The target is a TonB C-terminal domain-containing protein from Sphingomonas.

Target sequence: MDWTTLPDLPYRTAPQMTPAMHDWARGQVRARKCRARRLVDGRPAVRVEVAVLVHSEDGVRATIPRAIGCPSIEQYAAGLVAGFSRNNLTQRTAAPGAAWYRATVTFAWRQ

Starting nanobody, numbered sequentially along the chain: QVQLQESGGGLVQAGGSLRLSCAASGTISNFILIGWYRQAPGKEREFVATIFRSGSTSYADSVKGRFTISRDNAKNTVYLQMNSLKPEDTAVYYCAVLGAPPGFKDYWGQGTQVTVSS

All structures and outcomes here are computed rather than measured, so real binding may differ from what the model predicts.

We begin with I32Q, in the binder's CDR1, and computed binding goes down sharply. In the starting design, which is our template, Ile32 rests against Tyr76, Gly79 and Leu80 on one of the target's helices. Glutamine reaches only Gly79, and over in CDR2 the binder's Ser56 loses its hydrogen bond to the target's Gln75. An aromatic ring, a glycine and a leucine make a largely nonpolar surface, which probably suits a branched hydrocarbon better than a flexible amide.

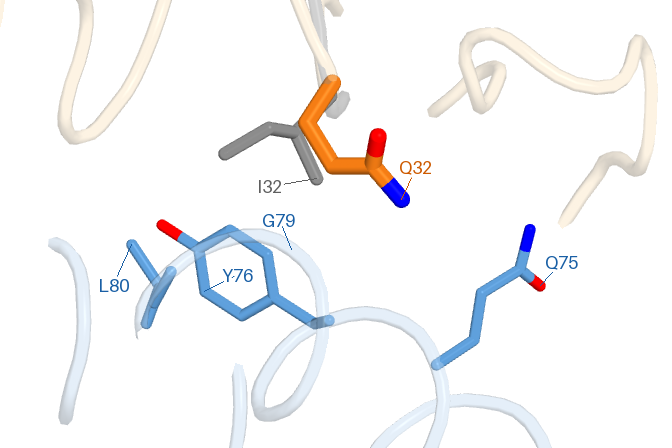
I32Q beside the target's Gln75, Tyr76, Gly79 and Leu80, with the old side chain in gray, the new one in orange and target residues in blue. These views use one predicted model apiece and draw its polar contacts as dashes; the text goes by what most predictions agree on, which may be fewer bonds.

I32N puts a shorter amide in the same place, and the predicted effect is strongly negative. Asn32 stays in touch with the target's Tyr76 and Gly79, and even makes a hydrogen bond to the Tyr76 backbone, but it lets go of Leu80. Notice that a new hydrogen bond is no guarantee of progress. A polar group has to give up water to enter an interface, and here the bond apparently cannot repay that cost and the lost nonpolar contact.

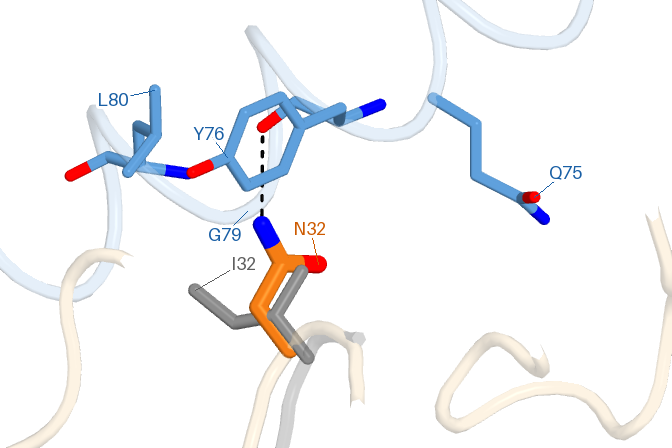
I32N with the target's Gln75, Tyr76, Gly79 and Leu80.

With I32H, the variant is far inferior by the score. The model cannot place this nanobody on the target with confidence, so we have no new contacts to inspect. Histidine's flat, polar ring may be a poor match for the space that isoleucine fills against the target's Tyr76, Gly79 and Leu80.

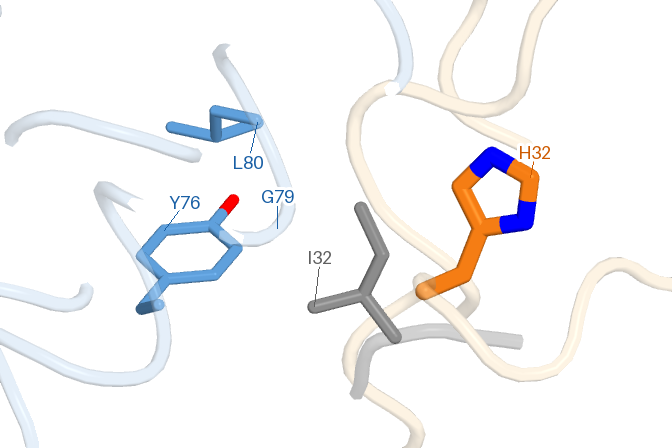
I32H near the target's Tyr76, Gly79 and Leu80.

Moving to CDR2, S58F is predicted to impair binding severely. The template's Ser58 makes a hydrogen bond to the target's Gln28. Phenylalanine cannot make that bond, and it adds a large ring where there was only a small hydroxyl. The variant's position on the target is uncertain, so the missing bond and crowding are both only possible causes.

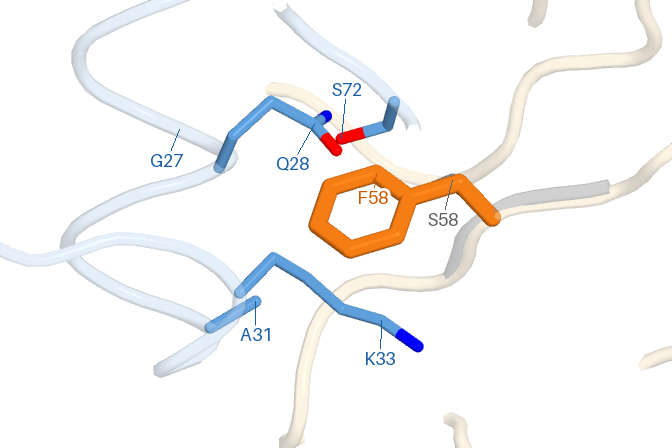
S58F laid onto the template's pose, with the target's Gly27, Gln28, Ala31, Lys33 and Ser72.

F52Y, also in CDR2, adds just one hydroxyl, and computed binding goes down a long way. The binder's Phe52 nestles among the target's Trp24, Ser72, Gln75 and Tyr76, bridging two helices. With tyrosine, no reliable arrangement of the complex emerges. One reasonable inference is that the ring is already closely surrounded, leaving the hydroxyl short of room or of a hydrogen-bonding partner.

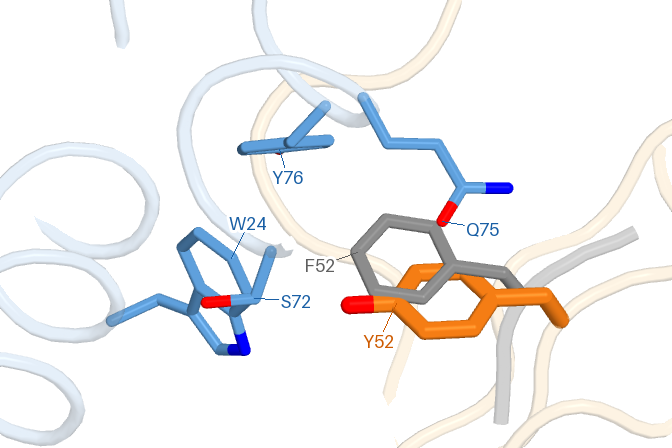
F52Y superimposed on the template's pose, among the target's Trp24, Ser72, Gln75 and Tyr76.

For S58I, the predicted effect is strongly negative, and the docking is again uncertain. Isoleucine is smaller than phenylalanine, but it too is bulkier than serine and has no way to hydrogen-bond with the target's Gln28. Together, these variants suggest that this site has little use for added hydrophobic bulk.

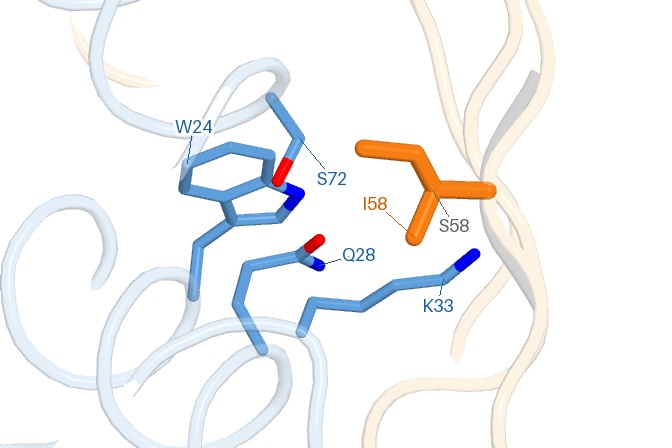
S58I placed in the template's pose, near the target's Trp24, Gln28, Lys33 and Ser72.

Now to CDR3, where D106T is predicted to diminish binding greatly. The binder's Asp106 lies against the target's Thr18, a loop residue just ahead of a helix, and makes a hydrogen bond to it. Threonine can form hydrogen bonds too, but it is neutral and branches close to the backbone. The model finds no convincing way to seat the variant, which hints that the carboxylate's charge or geometry matters.

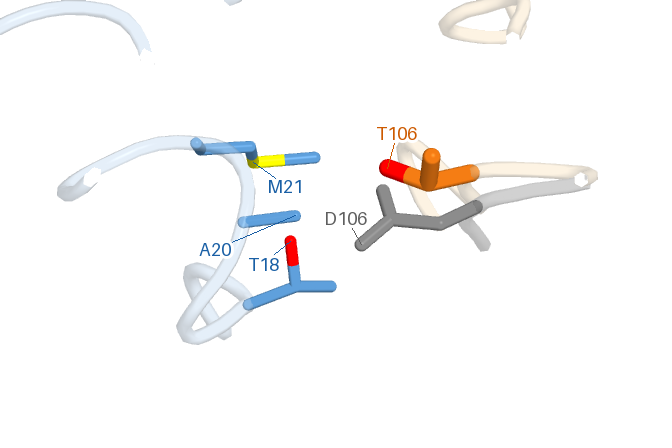
D106T overlaid on the template's pose, with the target's Thr18, Ala20 and Met21.

D106S offers a hydroxyl without the branch, and this variant is much inferior by the score. It has no dependable placement either, so threonine's extra methyl is unlikely to be the whole problem. Serine may simply be too short, or too weak an acceptor, to replace aspartate at the target's Thr18.

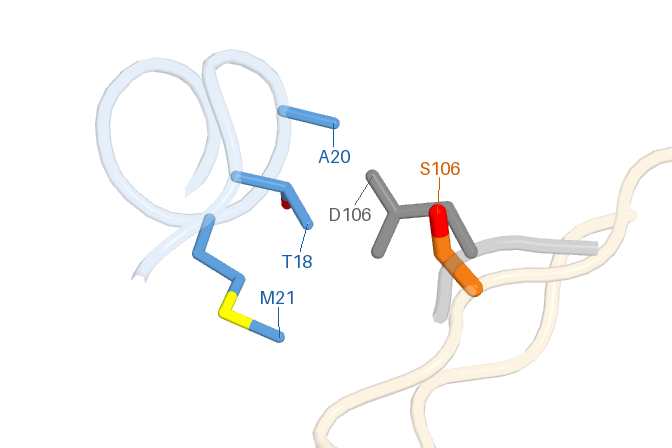
D106S shown in the template's pose, beside the target's Thr18, Ala20 and Met21.

What if the charge stays? With D106E, computed binding goes down steeply, and the model remains unsure where the nanobody sits. Glutamate carries the same carboxylate one carbon farther out, so charge alone is not enough. Taking the threonine, serine and glutamate together, I would infer that the target's Thr18 is best met by an acidic group at just aspartate's reach.

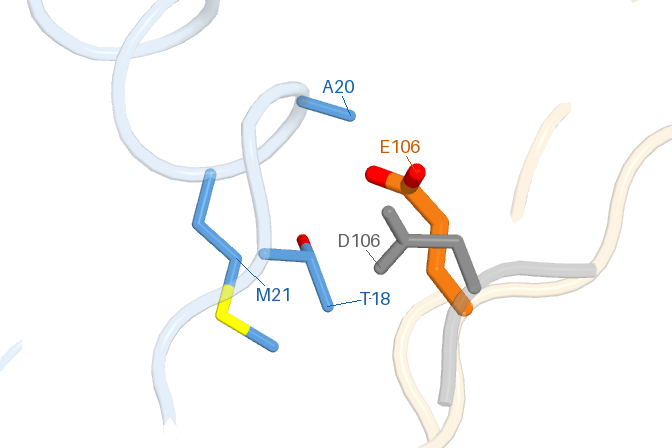
D106E mapped onto the template's pose, with the target's Thr18, Ala20 and Met21.

Back in CDR1, I32T is predicted to impair binding, clearly though less severely than the other mutations at this position. Thr32 keeps contact with the target's Tyr76 and Gly79 but falls short of Leu80. Threonine shares isoleucine's branch next to the backbone, which may preserve part of the fit, but it is shorter and more polar. Every replacement here adds polarity, and wherever we can read the contacts, Leu80 is lost. That points to a need for a hydrophobic side chain of sufficient length.

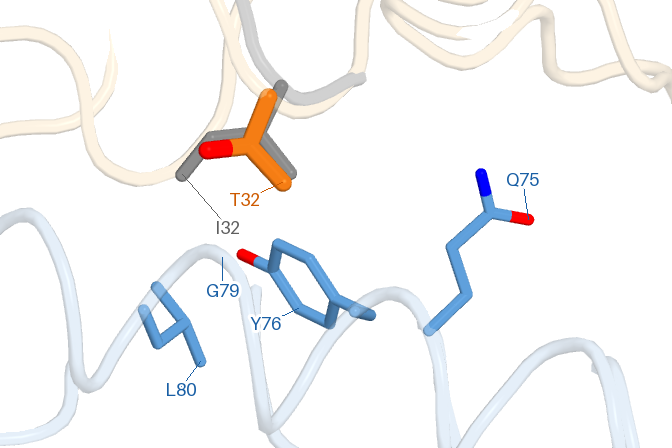
I32T against the target's Gln75, Tyr76, Gly79 and Leu80.

Next is S54P, in CDR2, and its predicted effect is negative by a wide margin. The binder's Ser54, like its neighbor Ser56, makes a hydrogen bond to the target's Gln75. Proline removes the hydroxyl and also restricts the backbone, which could reshape the loop carrying Phe52. Without a trustworthy model of the complex, we cannot separate those effects.

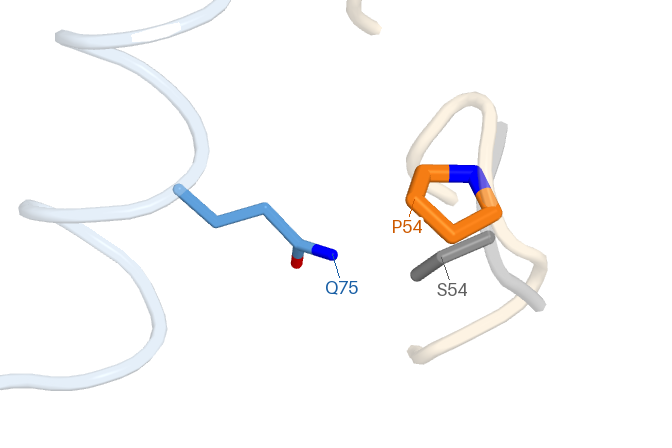
S54P laid onto the template's pose, next to the target's Gln75.

L98I, in CDR3, leaves computed binding essentially unchanged. The template's Leu98 touches the target's Ala20 and Trp24 and has a backbone hydrogen bond with Tyr76. Isoleucine keeps that bond and the Ala20 contact, while trading Trp24 for Met21. Elsewhere, the binder's Thr50 settles against Trp24, and its Asp106 comes up against Ala20 and hydrogen-bonds to that residue's backbone. The bond from the binder's Ser56 to Gln75 disappears. Gains and losses seem to cancel, so the starting design remains the template.

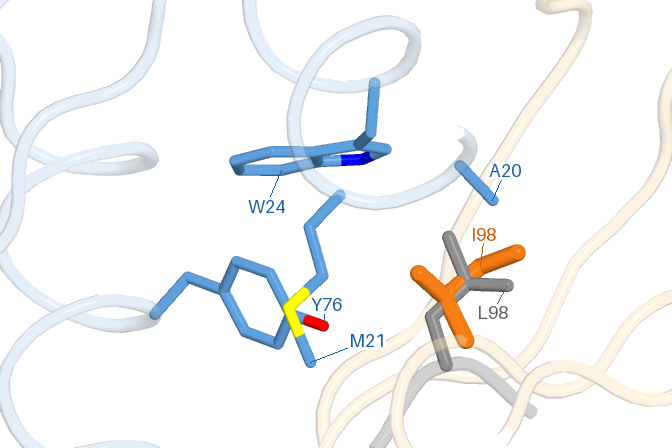
L98I with the target's Ala20, Met21, Trp24 and Tyr76.

Farther along CDR3, F104L is predicted to boost binding. Phe104 touches only the target's Gly83, whereas leucine meets Leu80, Gly83 and Phe84. So the smaller side chain engages more of the target. Glycine leaves a shallow hollow on a helix surface, and a branched aliphatic group can plausibly settle there and reach the hydrophobic neighbors more easily than a rigid ring. We carry F104L forward, and this variant becomes the template.

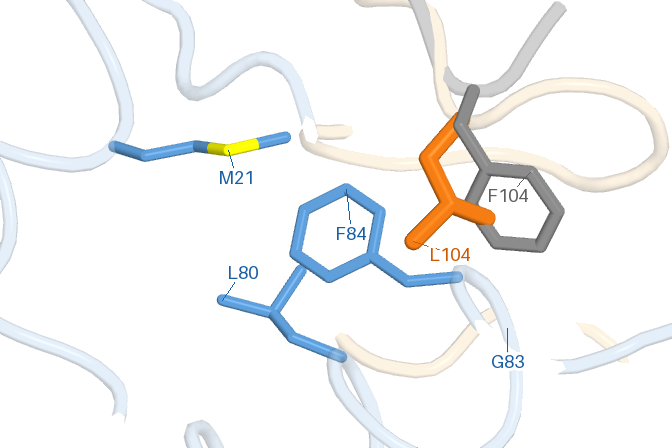
F104L beside the target's Met21, Leu80, Gly83 and Phe84.

On this template, S58D makes computed binding go down heavily, with no well-defined complex. Unlike phenylalanine and isoleucine, aspartate could accept a hydrogen bond from the target's Gln28, so polarity by itself does not satisfy this site. All three replacements are larger than serine and lack its hydroxyl, and either feature could be responsible. Aspartate also brings a charge that may be costly to bury.

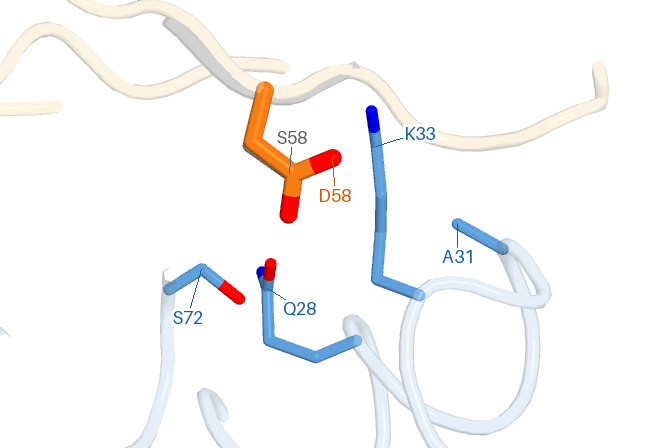
S58D superimposed on the template's pose, with the target's Gln28, Ala31, Lys33 and Ser72.

L98P, in CDR3, is predicted to improve binding. Proline gives up leucine's contact with the target's Trp24, keeps Ala20 and the backbone hydrogen bond with Tyr76, and now also lies against Tyr76. The binder's Thr50 gains contact with Trp24, while its Asp106 gains contact with Ala20 and a hydrogen bond to that backbone. In exchange, the binder's Lys64 loses a hydrogen bond to the backbone of the target's Ala31, and Leu104 slips away from Leu80.

The Thr50 and Asp106 gains also appear with L98I, which has no net effect, so they are unlikely to be the full explanation. Proline's ring may fit well against the tyrosine, or it may steady the loop. We keep L98P, and the template now carries F104L+L98P.

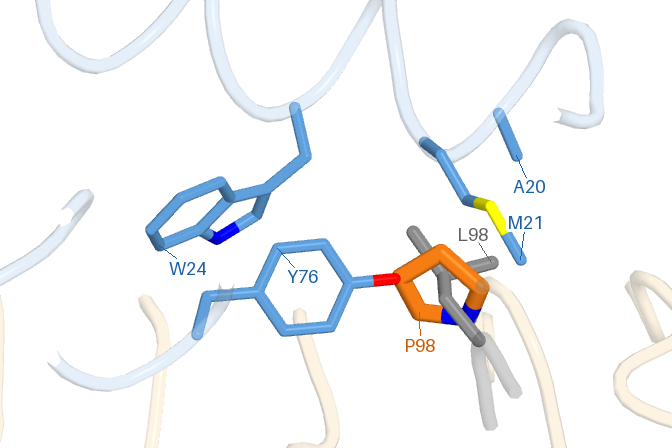
L98P among the target's Ala20, Met21, Trp24 and Tyr76.

We try F52Y on this updated template, and it is far inferior by the score. As before, the model cannot settle on a placement once a hydroxyl is added to the ring that sits among the target's Trp24, Ser72, Gln75 and Tyr76. Seeing this in two backgrounds strengthens the inference that the site prefers plain phenylalanine. The template stays as it is.

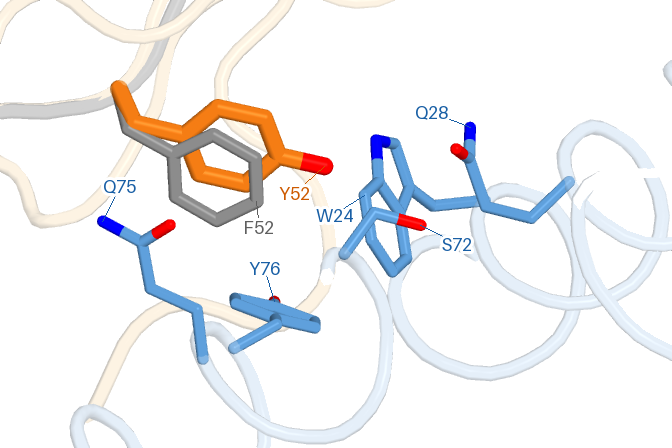
F52Y overlaid on the template's pose, with the target's Trp24, Gln28, Ser72, Gln75 and Tyr76.

The best design overall is therefore L98P+F104L. Its predicted binding is far superior to that of the starting nanobody, and the model is confident in its interface.

Final sequence: QVQLQESGGGLVQAGGSLRLSCAASGTISNFILIGWYRQAPGKEREFVATIFRSGSTSYADSVKGRFTISRDNAKNTVYLQMNSLKPEDTAVYYCAVPGAPPGLKDYWGQGTQVTVSS

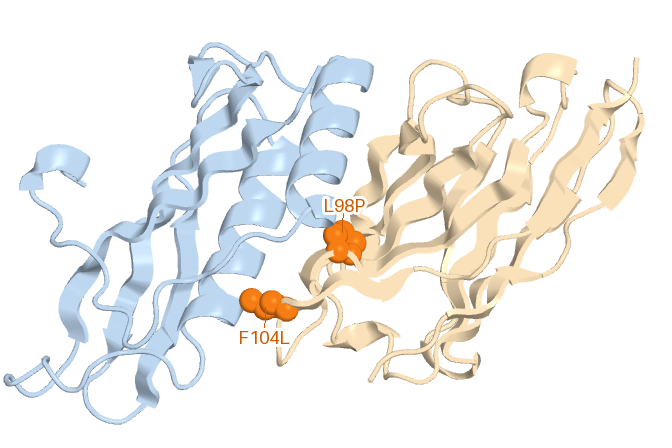
The whole final complex, with the target in pale blue, the binder in pale orange and the mutated side chains Pro98 and Leu104 as orange spheres.

So what does this target want? The predictions favor close nonpolar contact with its helices, especially around Trp24 and Tyr76. On the binder, that means isoleucine at 32 to span Tyr76, Gly79 and Leu80, and phenylalanine at 52 between Trp24 and Tyr76. In CDR3, they favor compact nonpolar side chains, with proline at 98 against Ala20 and Tyr76, and leucine at 104 against Gly83 and Phe84.

Around that core, they favor short polar side chains, with the binder's Ser54 bonding to Gln75, Ser58 to Gln28, and Asp106 to Thr18 and the Ala20 backbone. The final model also has the binder's Leu33 and Thr50 at Trp24, Ser56 at Gln75, and framework salt bridges from Glu44 and Asp61 to the target's Arg26 and Arg32, although no variant tests these positions.

The predictions argue against polar residues at binder position 32, a hydroxyl on the ring at 52, proline at 54, and larger side chains at 58. At 106, they disfavor both removing the charge and moving it farther out.